Q: The target is the protein component of ribonuclease P, the enzyme that trims precursor tRNAs, from an Oscillospiraceae bacterium. Its sequence is: MKNTVSIKENREFSYLYRRGKFISSDCLIIYFRANRFNKNRLGITVSKKVGKAVIRNRVRRRIKESYREVESMLPLSYDFVIVARSSASLADYKKILSALKYLFKKAGLLSYEKNTDRDN

The starting binder is a nanobody of 125 residues: QVQLVESGGGSVQAGGSLRLSCAASGQTLSDHVIGWFRQAPGKEREGVAALIDIVDYTYYADSVKGRFTVSLDNAKNTVYLQMNSLKPEDTALYYCAALPLTSSSSFPEKYFSYWGQGTQVTVSA

The two are predicted to dock like this:
Amino acid sequence: MKNTVSIKENREFSYLYRRGKFISSDCLIIYFRANRFNKNRLGITVSKKVGKAVIRNRVRRRIKESYREVESMLPLSYDFVIVARSSASLADYKKILSALKYLFKKAGLLSYEKNTDRDN
Amino acid sequence: QVQLVESGGGSVQAGGSLRLSCAASGQTLSDHVIGWFRQAPGKEREGVAALIDIVDYTYYADSVKGRFTVSLDNAKNTVYLQMNSLKPEDTALYYCAALPLTSSSSFPEKYFSYWGQGTQVTVSA
């Protein structure tokens, strides 16, 4: 990830759960809040309802890879926590990616600065 | 649509304990942010405790940390607030509240969508 560092401390997750805005879909929730840094910060929480450790680790990897794909379309200076819900255990990569894009778009955080559709 | 009914309030001496209950019907509380709030006469309502079951998150206001414990019984669809070492300053009308995690809302509101009617807690010196 070029513009994002990991959230590692429980206290930083807790801050977003308490003070952040959230938007949810069937398989994911995003918590988000502006920060004071020149980078984004990302935490990933996989619900115990998703399954045992092997399944949770697979879901976490899919979320991380999905985030990497959308990172360039996000503003800087945001904290994110992405929460996997129980239905994420049944979601393939394409479903996770689509859900994450939908949530960021609904939060007003996806950039529309793509040049592919403009006359060059 | 969640209906919330609090119970367990009453009068106690300082140092005593009470357990508040908030029974829910309509939807499961595990799909909600669950909060306990209180309002003393002449004061603004304040958040006391919160729980988000899906991420194992609990929050306590500094004034109650170490004395109060929030918990959820999923089988009974009931959230509890165990209040120990009560002080006269804890005297207030206590509310439970819920905010759906599965809402289609674009943004979470600062306050919760569903509220109980409240239960009075009175702590005498």

Where does it sit?

A: It lies against target strands carrying Phe22, Ser24, Ile29 and Val83, and a helix carrying Tyr17 and Arg18, mostly through its CDR2 and CDR3 loops. Numbering runs sequentially along each chain, with no antibody scheme. Every structure and binding outcome here is computed rather than measured.

Q: Does Leu101Gln reduce the binder's affinity for the target?

A: No, predicted affinity seems steady, and the starting design stays. In CDR3, Leu101 rests against the target's Phe22 and Ile29. Glutamine keeps the Phe22 contact and a backbone hydrogen bond to target Ser24, but trades Ile29 for a hydrogen bond to target Tyr31. That bond may offset packing lost here and elsewhere.

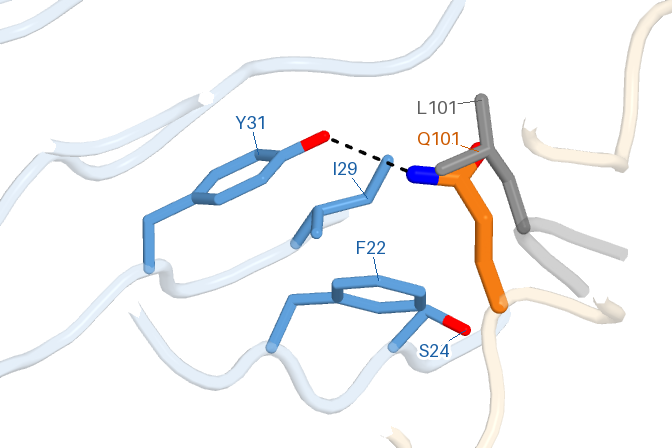
Leu101Gln is shown with the old side chain in gray, the new in orange, and target Phe22, Ser24, Ile29 and Tyr31 in blue. Dashes in these pictures mark polar contacts in a single prediction; the text goes by what most predictions agree on, which may be fewer bonds.

Q: Is the Ser105Gly mutant a stronger binder than the starting design?

A: Yes, it is predicted to be far stronger, and becomes the best design so far. Ser105 in CDR3 has no steady contact, whereas glycine forms a backbone-to-backbone hydrogen bond with target Phe22. The binder's Val33, Ser104 and Ser106 gain packing against target Phe22, Ile23 and Lys21 respectively, while its Phe107 leaves Lys21. Glycine's flexibility and lack of a side chain probably let the loop settle along the strand.

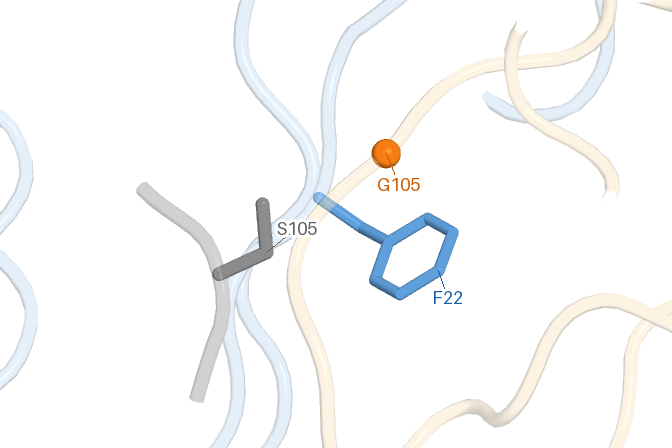
Ser105Gly is shown beside target Phe22, with the old binder laid onto the new pose.

Q: With Gly105 in place, is binding preserved, improved or reduced following Ser104Leu?

A: Reduced, in the prediction, so serine stays. Ser104 in CDR3 touches target Ile23, and leucine reaches target Phe32 as well. Despite gains elsewhere, the binder's Ser103 loses its backbone hydrogen bond to target Ser24, and its Val55 leaves target Thr45. The extra bulk may disturb how the loop lies.

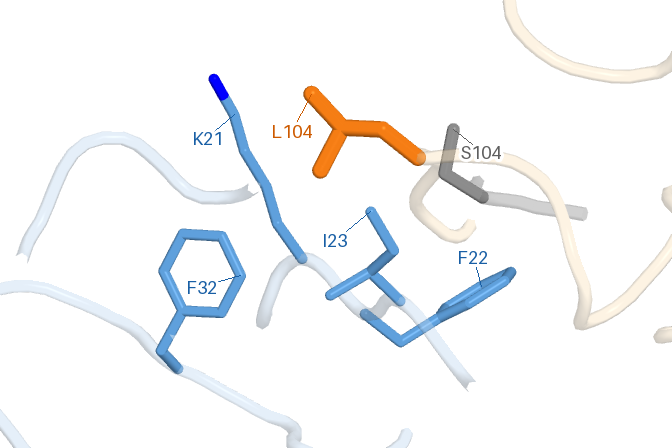
Ser104Leu is shown with target Lys21, Phe22, Ile23 and Phe32.

Q: Does Leu99Trp reduce affinity?

A: Yes, predicted affinity falls sharply, and the swap is dropped. Either residue at this CDR3 position meets target Phe22. With tryptophan, however, binder Leu101 loses target Ile29, and binder Ser106 loses its hydrogen bond to the backbone of target Gly20. The large ring seems to displace other parts of the loop.

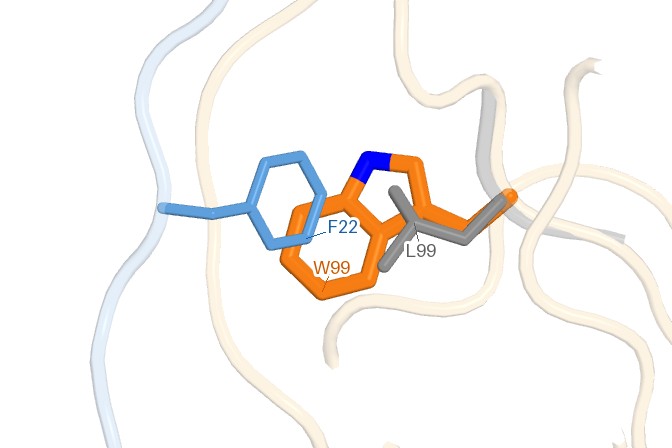
Leu99Trp is shown next to target Phe22.

Q: Is the Val55Pro mutant stronger than the best design so far?

A: No, it is predicted to be far weaker, so valine stays. Val55 in CDR2 nestles among the target's Tyr17, Thr45 and Val83. The mutant cannot be placed reliably on the target, so its contacts are unknown. Proline restricts the backbone and removes an amide hydrogen, which might distort the loop.

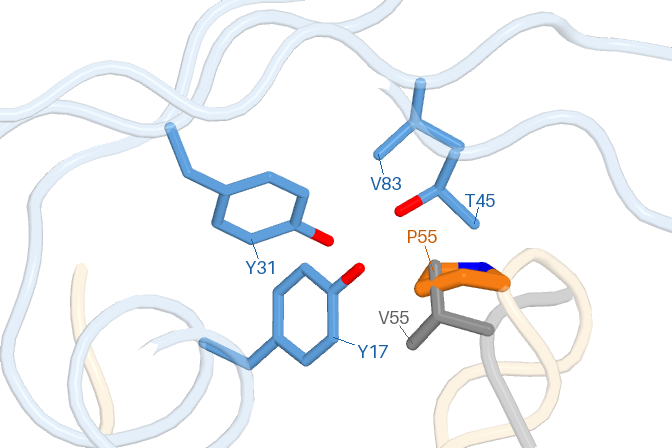
Val55Pro is shown with target Tyr17, Tyr31, Thr45 and Val83.

Q: Is binding preserved, improved or reduced following Phe107Asn?

A: Reduced, as modelled, and the swap is set aside. In the best design so far, Phe107 in CDR3 lies against target Arg18. Asparagine finds no lasting partner, and other binder residues lose contacts with target Phe22, Ser24 and Ile29. A short polar group is probably a poor match for arginine's hydrocarbon stem.

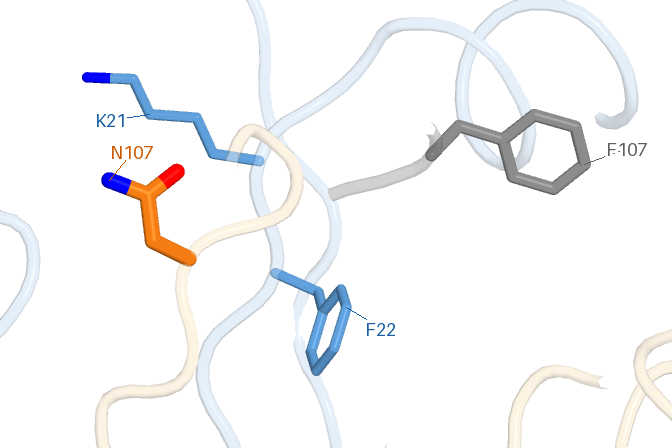
Phe107Asn is shown with target Lys21 and Phe22, the old binder overlaid on the new pose.

Q: Does Tyr59Glu lower affinity?

A: Yes, computed affinity decreases, so tyrosine stays. Tyr59 in CDR2 both leans on target Arg18 and hydrogen bonds to it. Glutamate still touches that arginine and forms a salt bridge with it, but binder Ser106 loses its bond to target Gly20. Pairing charges apparently does not replace what tyrosine's broad ring provides.

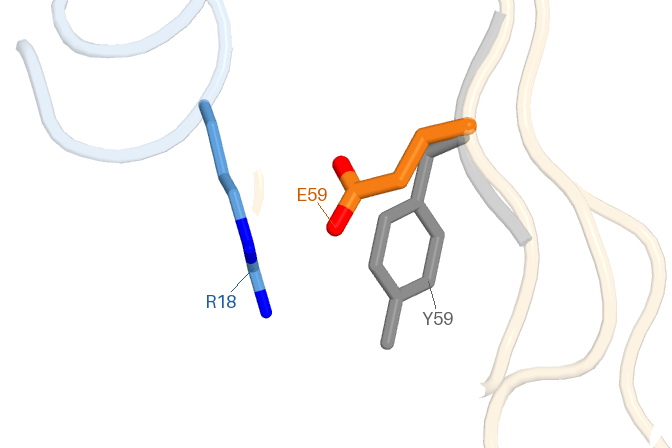
Tyr59Glu is shown beside target Arg18.

Q: Is the Phe107Asp mutant a stronger binder?

A: No, it is predicted to be far weaker and is not kept. Aspartate gives up the packing against target Arg18 and makes a main-chain hydrogen bond with target Gly20. Binder Pro108 now touches Arg18, but binder Val33 and Ser106 lose their links to target Phe22 and Gly20. As with asparagine, a polar side chain seems unsuitable, even one opposite in charge to arginine.

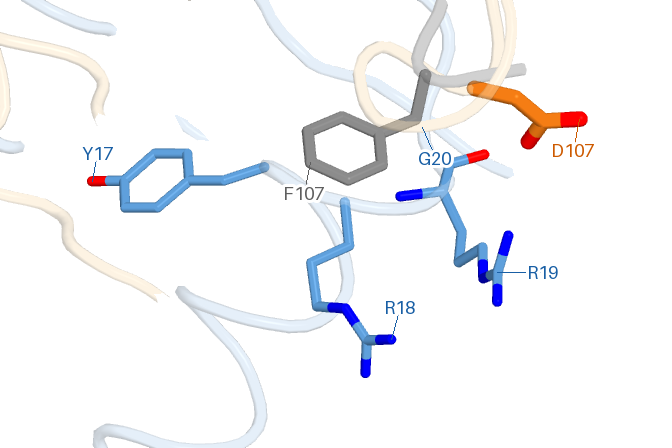
Phe107Asp is shown with target Tyr17, Arg18, Arg19 and Gly20.

Q: Is binding preserved, improved or reduced following Gly105Trp?

A: Greatly reduced, by prediction, so glycine stays. Tryptophan touches target Ile23, but the backbone bond with target Phe22 disappears, and the binder's neighbouring Ser106 lets go of target Gly20 and Lys21. This supports the idea that a side chain here holds the loop off the strand.

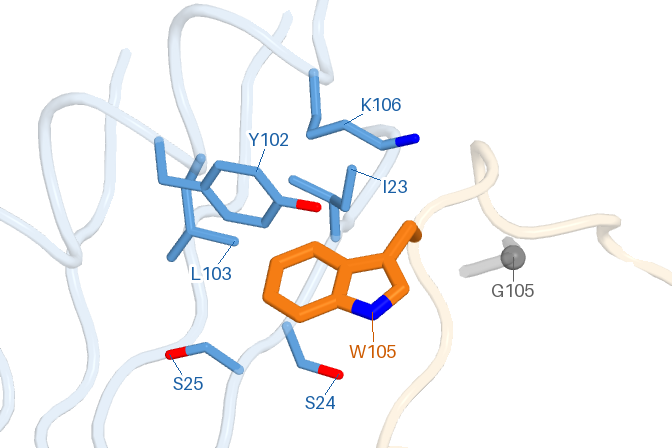
Gly105Trp is shown with target Ile23, Ser24, Ser25, Tyr102, Leu103 and Lys106, the old binder laid onto the new pose.

Q: Does Tyr59Ile reduce affinity?

A: Yes, predicted affinity drops steeply, and the swap is discarded. Isoleucine still contacts target Arg18, but its side chain cannot hydrogen bond. The binder's Val33 and Ser103 also lose target Phe22 and Ser24. Taken with the glutamate result, this suggests the position suits a flat ring with a polar tip.

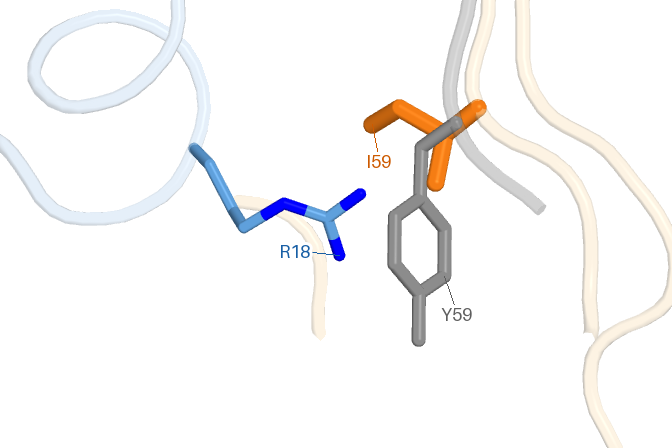
Tyr59Ile is shown next to target Arg18.

Q: Is the Val55Trp mutant stronger than the best design so far?

A: No, it is expected to be far weaker, and valine remains. No trustworthy arrangement of the complex emerges, so contacts cannot explain the result. Tryptophan may simply be too large for the space valine fills among target Tyr17, Thr45 and Val83.

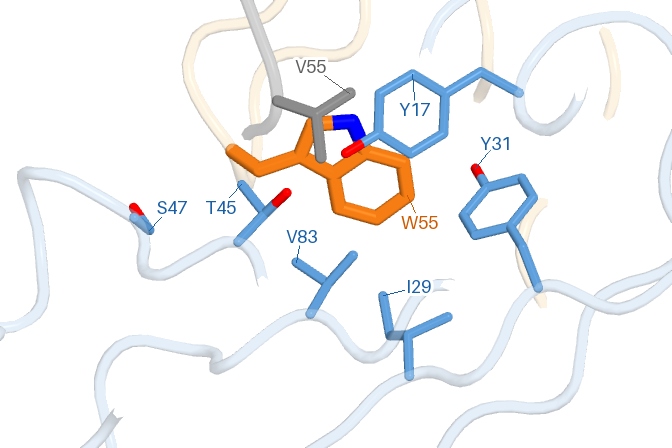
Val55Trp is shown with target Tyr17, Ile29, Tyr31, Thr45, Ser47 and Val83.

Q: Is binding preserved, improved or reduced following Thr102Ser?

A: Improved, in the prediction, so Ser102 joins Gly105 in the best design so far. Thr102 in CDR3 only grazes the target's Ser24 and Arg85, while serine makes a backbone hydrogen bond to Ser24. Shedding threonine's methyl group may ease the loop's approach to the strand.

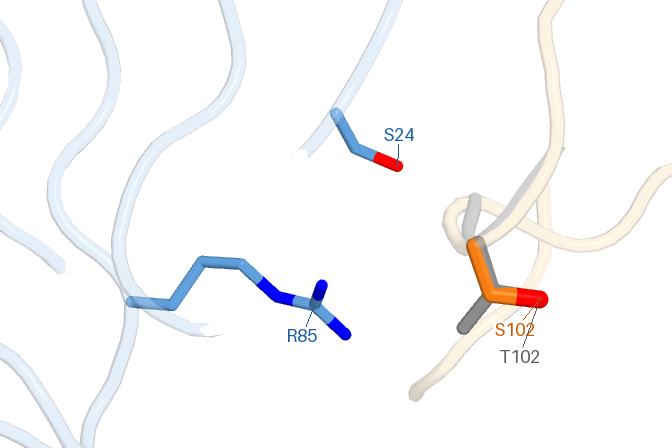
Thr102Ser is shown with target Ser24 and Arg85.

Q: On this new background, does Val55Pro reduce affinity?

A: Yes, predicted affinity again falls sharply, and valine stays. This time the contacts can be read: proline keeps target Tyr17 and Val83 but exchanges Thr45 for Tyr31. Binder Ile54 shifts from target Val83 and Arg85 to Lys49, and binder Ser102 loses its new bond. Proline appears to reshape CDR2 at its neighbour's expense.

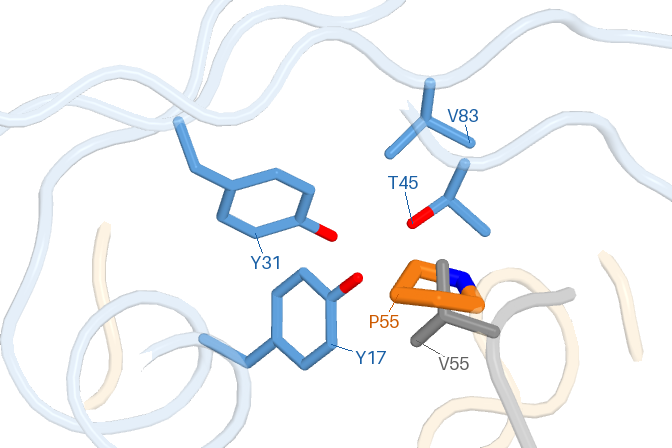
Val55Pro is shown among target Tyr17, Tyr31, Thr45 and Val83.

Q: Is the Ser104Leu mutant stronger now that Ser102 is present?

A: No, it is modelled as far weaker and is dropped. Leucine reaches target Phe32 but abandons Ile23, serine's partner. The binder's Ile54, Val55 and Leu101 also lose target Val83, Thr45 and Ile29 respectively. On both backgrounds, accommodating leucine seems to cost contacts as far away as CDR2.

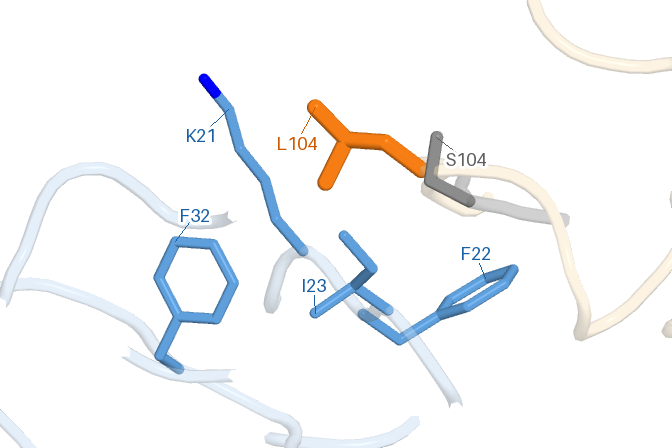
Ser104Leu is shown near target Lys21, Phe22, Ile23 and Phe32.

Q: Is binding preserved, improved or reduced following Val55Ile?

A: Reduced, as computed, so valine is retained. Isoleucine meets the same target residues, Tyr17, Thr45 and Val83, but binder Ile54 comes away from target Val83 and Arg85. Even one extra carbon may crowd this spot.

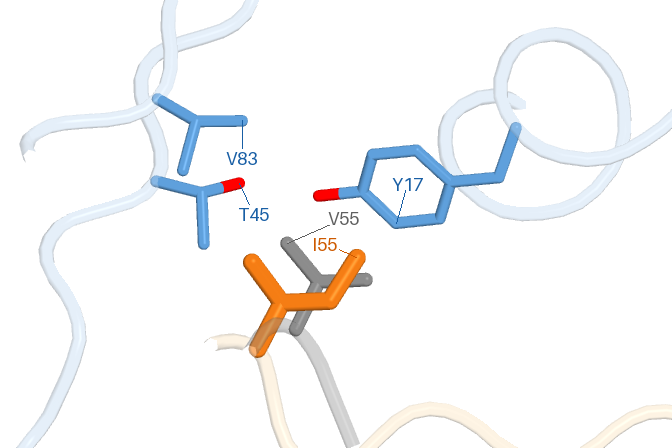
Val55Ile is shown with target Tyr17, Thr45 and Val83.

Q: Does Leu101Ile lower affinity?

A: Yes, predicted affinity decreases, and leucine stays. Isoleucine keeps target Ile29 and the backbone bond to Ser24, but loses Phe22, which both leucine and glutamine reach. Binder Ser102 and Ser103 also lose their backbone bonds to target Ser24. Branching next to the backbone probably fits this stretch poorly.

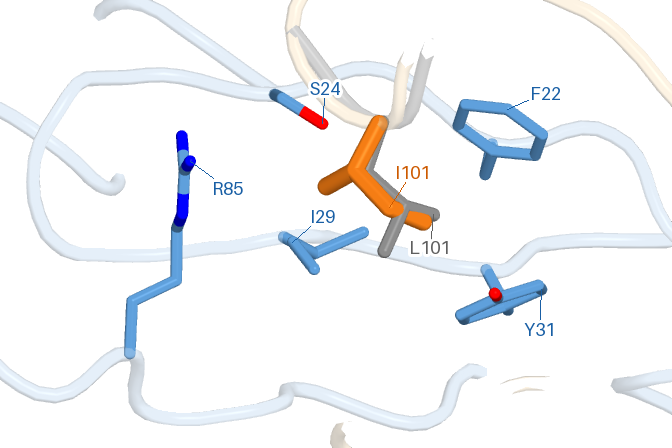
Leu101Ile is shown with target Phe22, Ser24, Ile29, Tyr31 and Arg85.

Q: Is the Phe107Leu mutant stronger than the best design so far?

A: Yes, it is predicted to be stronger, and the swap is kept. Leucine rests against target Arg18 as phenylalanine does. Binder Tyr57 gains contact with that arginine too, although binder Ser102 loses its bond to target Ser24. A smaller side chain that remains nonpolar may let the binder fit better around Arg18.

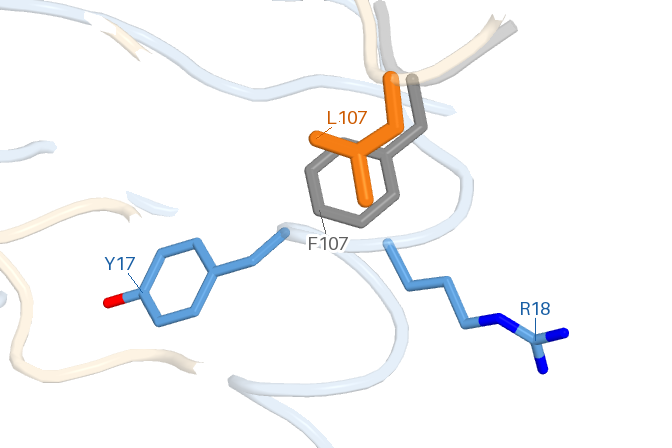
Phe107Leu is shown beside target Tyr17 and Arg18.

Q: Which design comes out best overall?

A: Thr102Ser/Ser105Gly/Phe107Leu, which is predicted to bind far better than the starting design and has a confidently modelled interface. Its sequence is: QVQLVESGGGSVQAGGSLRLSCAASGQTLSDHVIGWFRQAPGKEREGVAALIDIVDYTYYADSVKGRFTVSLDNAKNTVYLQMNSLKPEDTALYYCAALPLSSSGSLPEKYFSYWGQGTQVTVSA

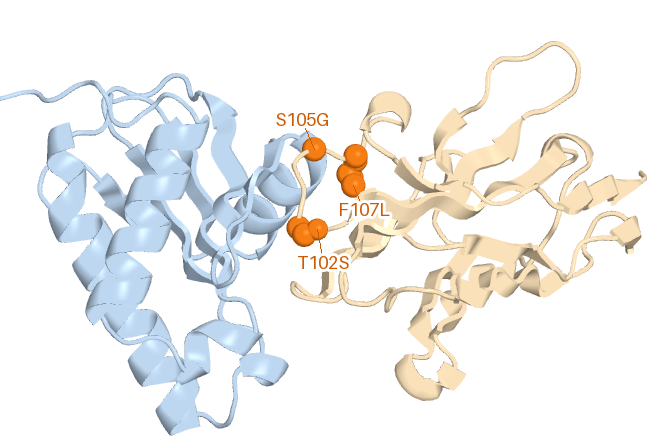
The whole final complex is shown with the target in pale blue, the binder in pale orange, and side chains that differ from the start as orange spheres.

Q: What does this target want from a binder?

A: The predictions favor a CDR3 that lies close along the target from Gly20 to Ser24, held by hydrogen bonds involving the backbone. On the binder, that means glycine at 105 and small serines at 102 and 104. Leucines at 99 and 101 join Val33 in covering target Phe22, with glutamine tolerated at 101.

Around target Arg18, they favor the binder's Tyr57, Tyr59 and a nonpolar residue at 107, where leucine does best of those tried. Against target Tyr17, Thr45 and Val83, they favor a compact valine at binder position 55, with Ile54 packed alongside.

The binder swaps to avoid, by these predictions, are added bulk at 55, 99, 104 or 105, proline at 55, isoleucine at 59 or 101, and short polar residues at 107. Acidic residues at 59 or 107 also fare worse, which suggests that close packing around target Arg18 matters more than matching its charge.